Editing a nanobody against a thioesterase domain-containing protein

The starting design was a 118-residue nanobody that sat against a thioesterase domain-containing protein with all three of its binding loops, the CDRs, engaged.

Target sequence: MNAEYPHWQTVPLRWKDNDVYGHVNNVVHYSVMDTVINTWLIERGRLDIETGEVIGLCVESQCKYHASVSFPGELEVGLRVGHLGRSSVRYEVGMYSKETVIAEGHFVHVFVDRESRRPVPVEGLLRSALEELRTGLG

Starting nanobody: QVQLVEYGGGSVQAGGYLRLSCVASGSFFSLGRMGWYRQAPGKERELVASIFGTSYTKYADSVKGRFTISRDNAKNTVYLQMNSLKPEDTAVYYCAAQRGAYGEYQYWGQGTQVTVSS

Computed backbone of the complex, before any changes:
């Protein structure tokens, strides 16, 4: 399994991320992945989340947990695109504590018109930004 | 395509200090592990320091306590603060980077000369 990602983002853990048993709760892993994906879409893909005509809907997500992690600390989160279709994107995400993979997951987005919610083609800067995550080329 | 360029090399006397920087150009991505290697004449290139993320660092035994690696992902830059320099630190210093957490480095700089005189 290739553990290379064209994009990495550091996400600090928070005191509230530990559950009552002293470990980061599953919901936090999904929140971390969602944050890293959407940060890329907004910052590099120029997705206008407030007024843009195109929005991304999550239609599938999955996470496999390899090891526990706890606050305090940071996660190093790697992001790539495994598949880029006409209107859909499969993101692949690795979460690391230090150099150890602690979780891996994926999200699938379908990009739709904000008003009609019908799928629309991924085009322009958004498509270019997603291609950069697919190919690893800037 | 990622290109790495080193800055800050030069000549200093033993006991002195230098700060190297390495700027990744042609990349708007945060790279995975980055590091510094050095090669003295007639010797093999050796790891000096590496960093994964913002804080997970490794150092060669010969530089521990004297050198500090850090990075600024907003500027795509990695630094090597070199204190208490010794003549045996004389080498060409290379910046290296990869898209993973470990394994082989994919990108290398052209190197910057550091010379430490007695």
């Amino acid at each position: 399994m290739n553990a290379e990602y064209p994009h990495w983002q550091t996400v600090p853990l928070r005191w509230k991320d530990n559950d009552v048993y002293g470990h980061v709760n599953n919901v936090v892993h999904y929140s971390v992945m969602d944050t890293v994906i959407n940060t890329w879409l907004i910052e590099r893909g120029r997705l206008d989340i407030e007024t843009g005509e195109v929005i991304g809907l999550c239609v599938e997500s999955q996470c496999k947990y390899h090891a526990s992690v706890s606050f305090p600390g940071e996660l190093e989160v790697g992001l790539r695109v495994g598949h880029l279709g006409r209107s859909s994107v499969r993101y692949e995400v690795g979460m690391y504590s230090k150099e150890t993979v602690i979780a891996e997951g994926h999200f699938v987005h379908v990009f739709v018109d904000r008003e009609s919610r019908r799928p629309v083609p991924v085009e322009g800067l958004l498509r270019s930004a997603l291609e950069e995550l697919r190919t690893g080329l800037g | 395509q990622v290109q790495l360029v080193e800055y800050g090399g030069g000549s200093v006397q033993a006991g002195g200090y230098l700060r190297l920087s390495c700027v990744a150009s042609g990349s708007f991505f945060s790279l995975g592990r980055m590091g510094w290697y050095r090669q003295a004449p007639g010797k093999e290139r050796e790891l000096v320091a590496s960093i994964f993320g913002t804080s997970y660092t490794k150092y060669a035994d010969s530089v521990k306590g004297r050198f500090t690696i850090s990075r600024d992902n907003a500027k795509n830059t990695v630094y090597l603060q070199m204190n208490s320099l010794k003549p045996e630190d004389t080498a060409v210093y290379y910046c290296a980077a990869q898209r993973g957490a470990y394994g082989e480095y994919q990108y290398w700089g052209q190197g910057t000369q550091v010379t430490v005189s007695s």

In CDR1, F28 and F29 lay near the target's C-terminal end, while S30 hydrogen-bonded to the backbone of target W8. In CDR2, F52 covered target W8, E76, Y96, K98 and E99, and CDR3 reached the target's N-terminal loop. Binder R33 and K58 formed salt bridges with target E99. All structures and outcomes here were computed from predictions of the interface, not measured.

Let's talk about F28->Y + L31->F + G53->D. Binder F28 rested against target R44, E132 and G138, while L31 grazed target W8 and G53 grazed target T10 and E76. The variant was predicted to hurt binding badly. It had no reliable placement on the target, so no new contacts could explain the loss.

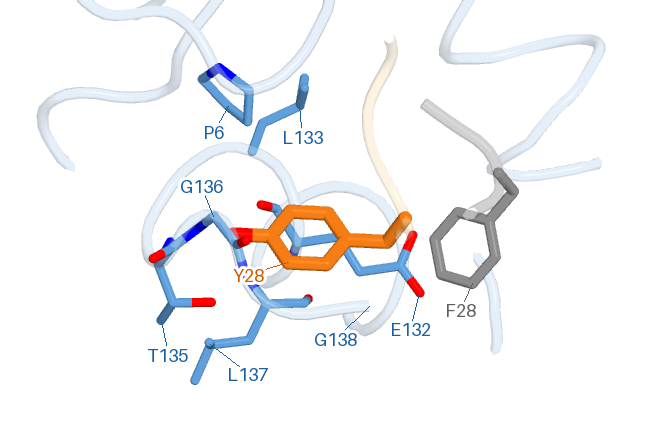
F28->Y laid onto the earlier pose near target P6, E132 and G138, with the old side chain gray, the new one orange and target residues blue. Dashes in these pictures mark polar contacts in a single prediction; only those that persist from model to model count as bonds in the text.

The variant S30->L + G53->K + T54->P changed binder G53 along with S30, bonded to target W8, and T54, bonded to target E74. Introducing these edits sharply lowered predicted binding. No dependable pose emerged. Proline lacks threonine's hydroxyl and restricts the backbone, which may have disturbed CDR2, though either other edit could have been responsible.

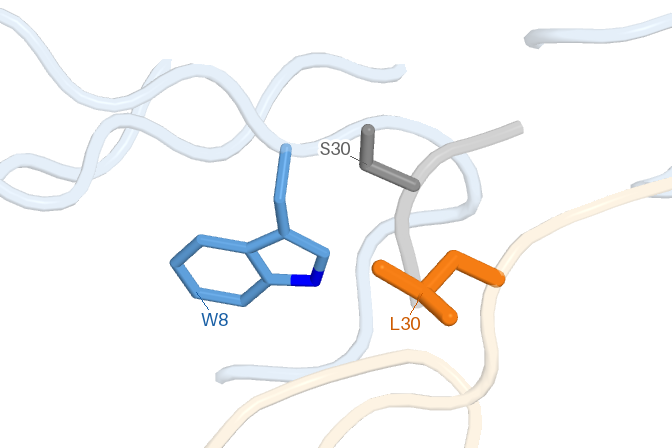
S30->L beside target W8.

In G32->L + Q106->H, the old CDR1 glycine had brushed target W8, and the CDR3 glutamine had hydrogen-bonded to target E4. Engineered into the starting design, the pair greatly loosened modelled binding. The nanobody's position was uncertain, leaving crowding by leucine or a lost hydrogen bond only as guesses.

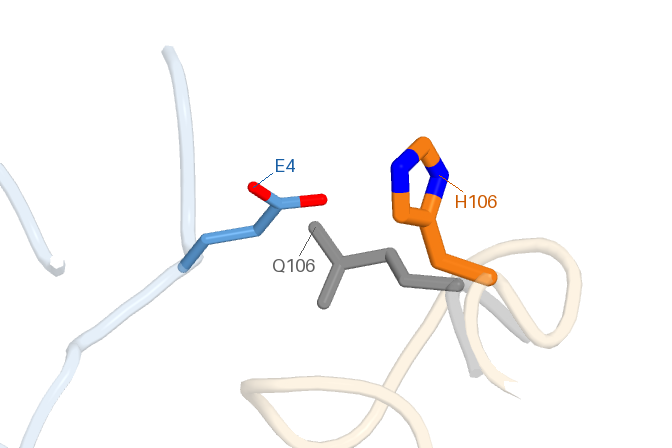
Q106->H laid onto the earlier pose beside target E4.

Consider F28->M + G53->A + S55->E, which replaced the aromatic ring near target R44 and E132, the glycine near target E76, and a CDR2 serine just reaching target E74. Predicted binding suffered heavily, and no trustworthy pose was found. Position 53 may have had little tolerance even for alanine, but the accompanying edits left that unproven.

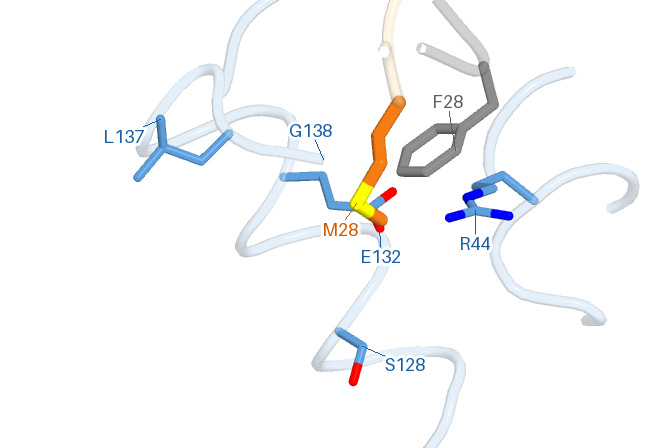
F28->M laid onto the earlier pose near target R44, E132 and G138.

Both edits in S30->G + G32->P sat in CDR1 beside target W8, which S30 had hydrogen-bonded to and G32 had only skimmed. Introducing them raised predicted binding, and this variant became the best design so far. G30 gave up the serine's bonds, but P32 nestled against target W8, the backbone of binder F29 bonded to target P6 and H7, and binder S27 met target L137. Some packing by binder F28 and F52 disappeared. Proline's ring suits the flat face of tryptophan, and glycine may have let the loop rearrange. Both edits were carried forward.

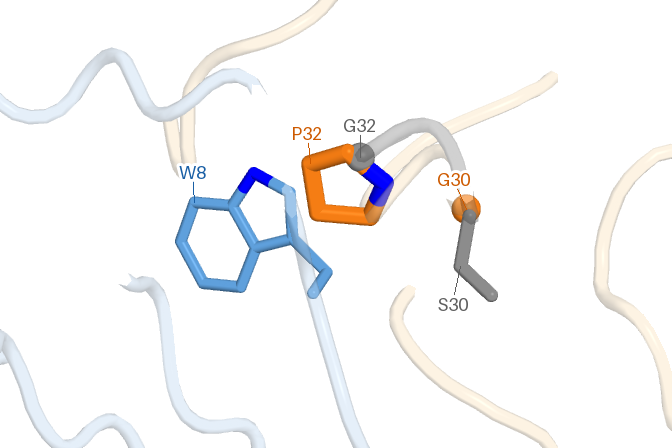
S30->G + G32->P beside target W8.

The variant S27->W + Y56->P + Y102->R altered each loop, at residues lying respectively against target L137, target K98 and E99, and target A3. Built into the best design so far, it loosened predicted binding. W27 reached target G136 and L137, but P56 held no lasting contact and R102 only grazed target M1. The salt bridge from binder K58 to target E99 also vanished, suggesting that disruption of CDR2 outweighed the added packing.

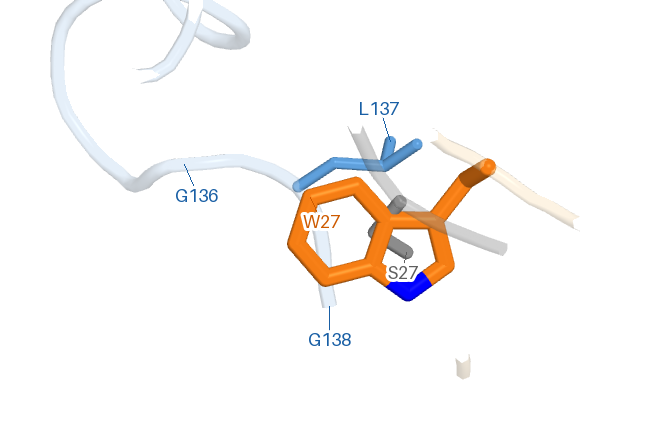
S27->W near target G136, L137 and G138.

Now take G30->F + P32->N + Y102->R. G30 had lightly touched target P6 and W8, P32 had leaned on that tryptophan, and Y102 on target A3. The edits hurt modelled binding severely. The nanobody shifted, with F30 and N32 both against target W8, and binder F29 lost its backbone bonds to target P6 and H7. The glycine and proline may have supported a loop shape that extra bulk could not replace.

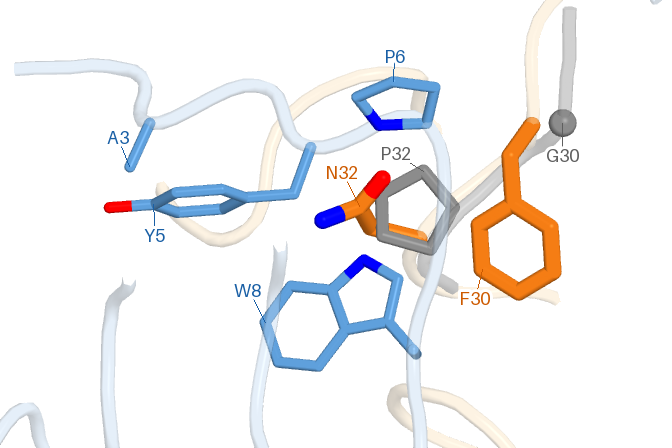
G30->F + P32->N near target P6 and W8, with the old binder laid onto the new pose.

The residues replaced in F28->S + G53->I + S55->R made only glancing contacts, with target P6, E76 and E74 respectively. Introducing the edits lowered computed binding steeply, and the complex could not be placed reliably. One possibility is that branched isoleucine could not adopt the backbone shape that glycine allowed.

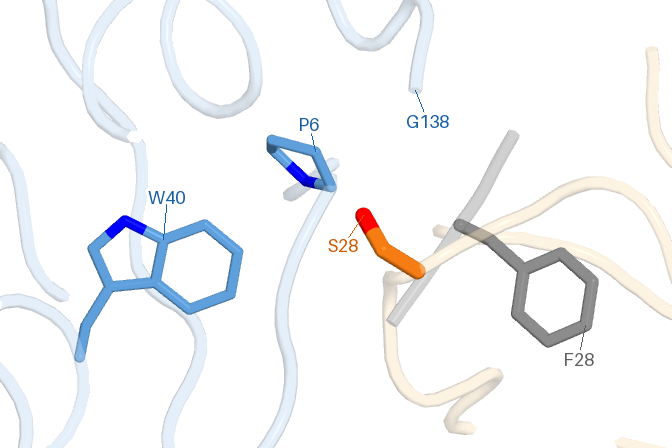
F28->S laid onto the earlier pose near target P6, W40 and G138.

With S27->D + F52->T, the edits fell on the serine beside target L137 and the ring spanning target E76, Y96, K98 and E99. In the best design so far, they greatly weakened predicted binding. No convincing pose remained. Threonine was probably too small to cover that patch, although the new charge at binder position 27 could also have mattered.

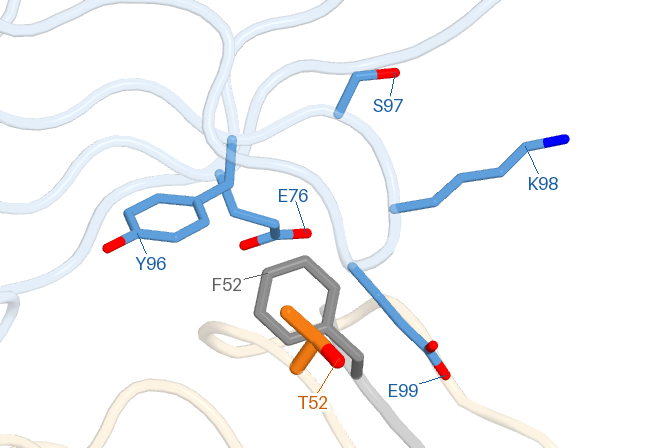
F52->T among target E76, Y96, K98 and E99.

Let's talk about F29->K + T54->N + Y102->R. F29 had made backbone bonds along target P6 to W8 and lain against target H7, W40, R44, E132 and G138. T54 had bonded to target E74, and Y102 had rested on target A3. The variant was predicted to help binding and became the best design so far, with all three edits carried forward.

The pose shifted, leaving K29 with a backbone hydrogen bond to target E4. N54 settled against target W8 and Q9, hydrogen-bonded to target T10, and made a backbone bond to target E76. Binder S55 also bonded to target T10, and F52 regained target W8. The gain plausibly came from this polar network along the target's strands, which suits asparagine's ability to donate and accept hydrogen bonds. R102 scarcely reached target E99, and no edit was tested alone.

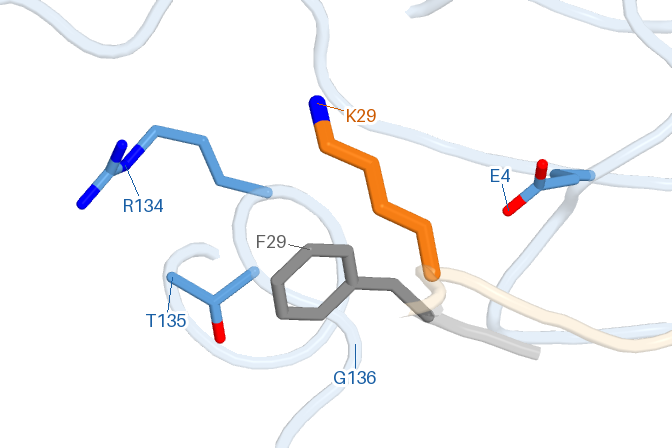
F29->K near target E4, R134, T135 and G136, with the old binder laid onto the new pose.

Before F28->Y + R99->N, binder F28 only brushed target E4 and T135, while R99 in CDR3 formed a salt bridge with that glutamate. Introducing the pair lowered predicted binding. Y28 stayed peripheral, and N99 still touched target E4 but without the salt bridge. Binder K29 lost its bond there too. A neutral amide was probably a poorer partner for the acidic side chain.

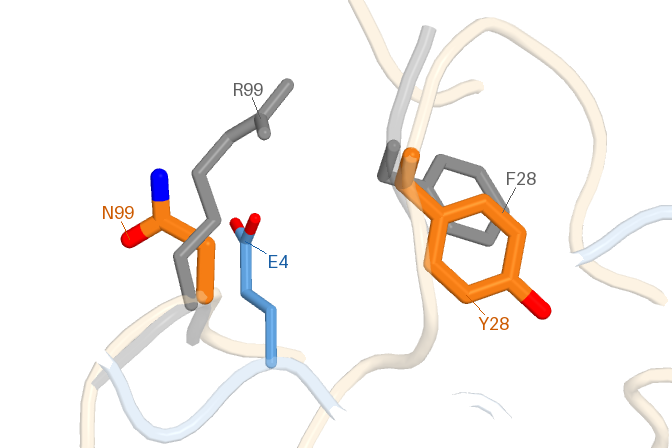
R99->N + F28->Y with target E4.

The variant F28->Y + S55->G + R99->G changed the same peripheral ring and salt-bridging arginine, plus the serine hydrogen-bonded to target T10 and E76. Engineered into the best design so far, it loosened modelled binding drastically. There was no credible pose to inspect, but glycine offers neither a hydroxyl nor a charge, so both CDR2 and CDR3 may have lost their hold.

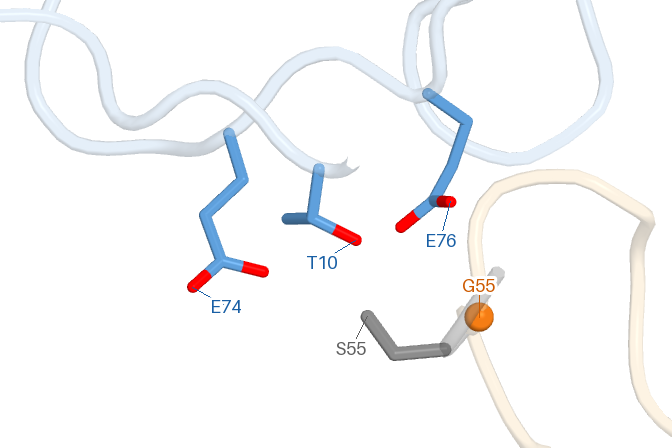
S55->G laid onto the earlier pose near target T10, E74 and E76.

Consider G30->R + Y56->F. G30 had skimmed target E4 and Y5, while Y56 lay along target E76, K98 and E99, with a backbone bond to E76. The pair hurt predicted binding badly. In a shifted pose, R30 bonded to target T10 and formed a salt bridge with target E76, while F56 kept only target K98 and E99. Arginine may have competed for CDR2's partners, though the missing tyrosine hydroxyl could not be ruled out.

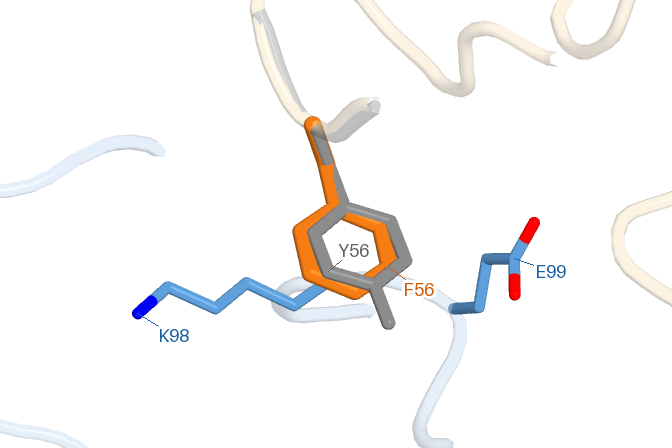
Y56->F near target K98 and E99, with the old binder laid onto the new pose.

In F52->Y + Y56->N + R99->I, the old rings had together covered target W8, E76, Y96, K98 and E99, and the arginine had paired with target E4. Introducing these edits greatly lowered expected binding. The placement became unreliable, perhaps because an aromatic surface and a positive charge were removed together.

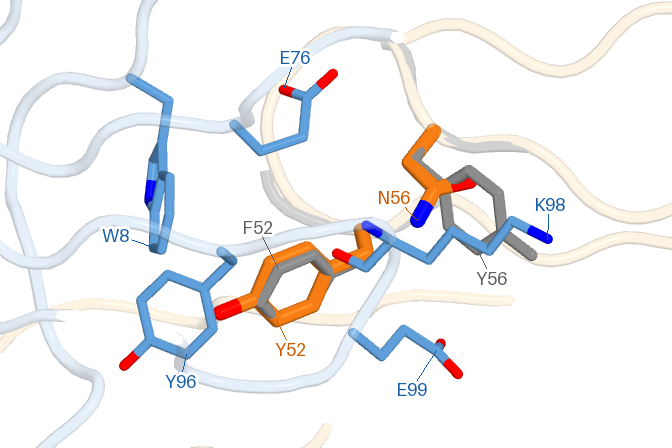
F52->Y + Y56->N laid onto the earlier pose near target W8, E76, Y96, K98 and E99.

The variant G30->K + Y56->N replaced the glycine near target E4 and Y5 and the tyrosine along target E76, K98 and E99. Built into the best design so far, it sharply loosened predicted binding. The nanobody moved, with K30 forming a salt bridge to target E76 and N56 bonding to the backbone of target K98. Binder K29, P32 and F52 lost contacts with target E4, A3 and W8 respectively. As with arginine, a positive charge at position 30 may have encouraged a less favorable pose.

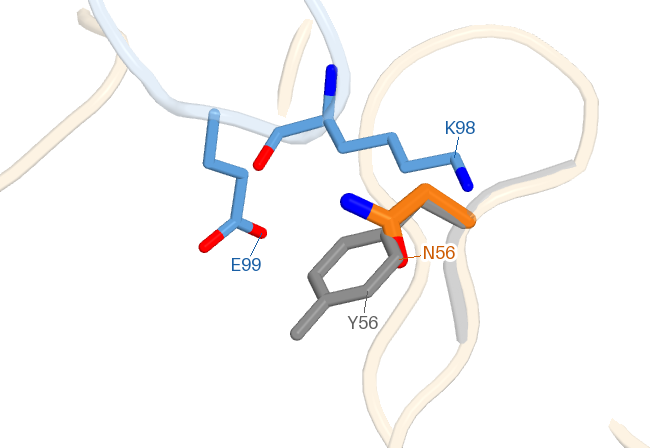
Y56->N near target K98 and E99, with the old binder laid onto the new pose.

The best design overall carried F29->K + S30->G + G32->P + T54->N + Y102->R. It was predicted to bind far better than the start, with moderate confidence in its modelled interface.

Final nanobody: QVQLVEYGGGSVQAGGYLRLSCVASGSFKGLPRMGWYRQAPGKERELVASIFGNSYTKYADSVKGRFTISRDNAKNTVYLQMNSLKPEDTAVYYCAAQRGARGEYQYWGQGTQVTVSS

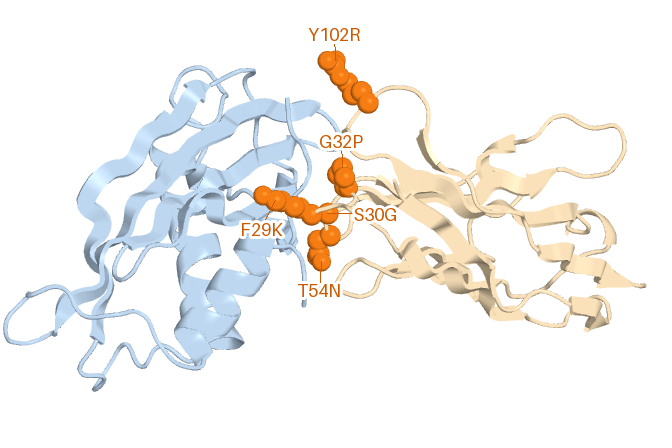
The final complex, with the target pale blue, the binder pale orange and side chains that differ from the start as orange spheres.

Against this target, the predictions favored an interface centered on CDR2. Aromatic F52 and Y56 covered the patch formed by target W8, E76, Y96, K98 and E99, while small, polar N54 and S55 hydrogen-bonded to target T10 and E76. Positive side chains met the flanking glutamates, with binder R33 and K58 at target E99 and binder R99 at target E4. In CDR1, the favored arrangement paired glycine at position 30 with proline at 32, the latter against target A3 and W8.

The predictions disfavored variants with large side chains at binder position 30 or replacements for F52, G53, S55, Y56 or R99. Variants that changed F28 also fared poorly, even once it was peripheral. Because edits always came in groups, these were patterns rather than isolated effects, but they suggested that a light contact did not make a position free to change, and that a new salt bridge was worth little if the surrounding interface came apart.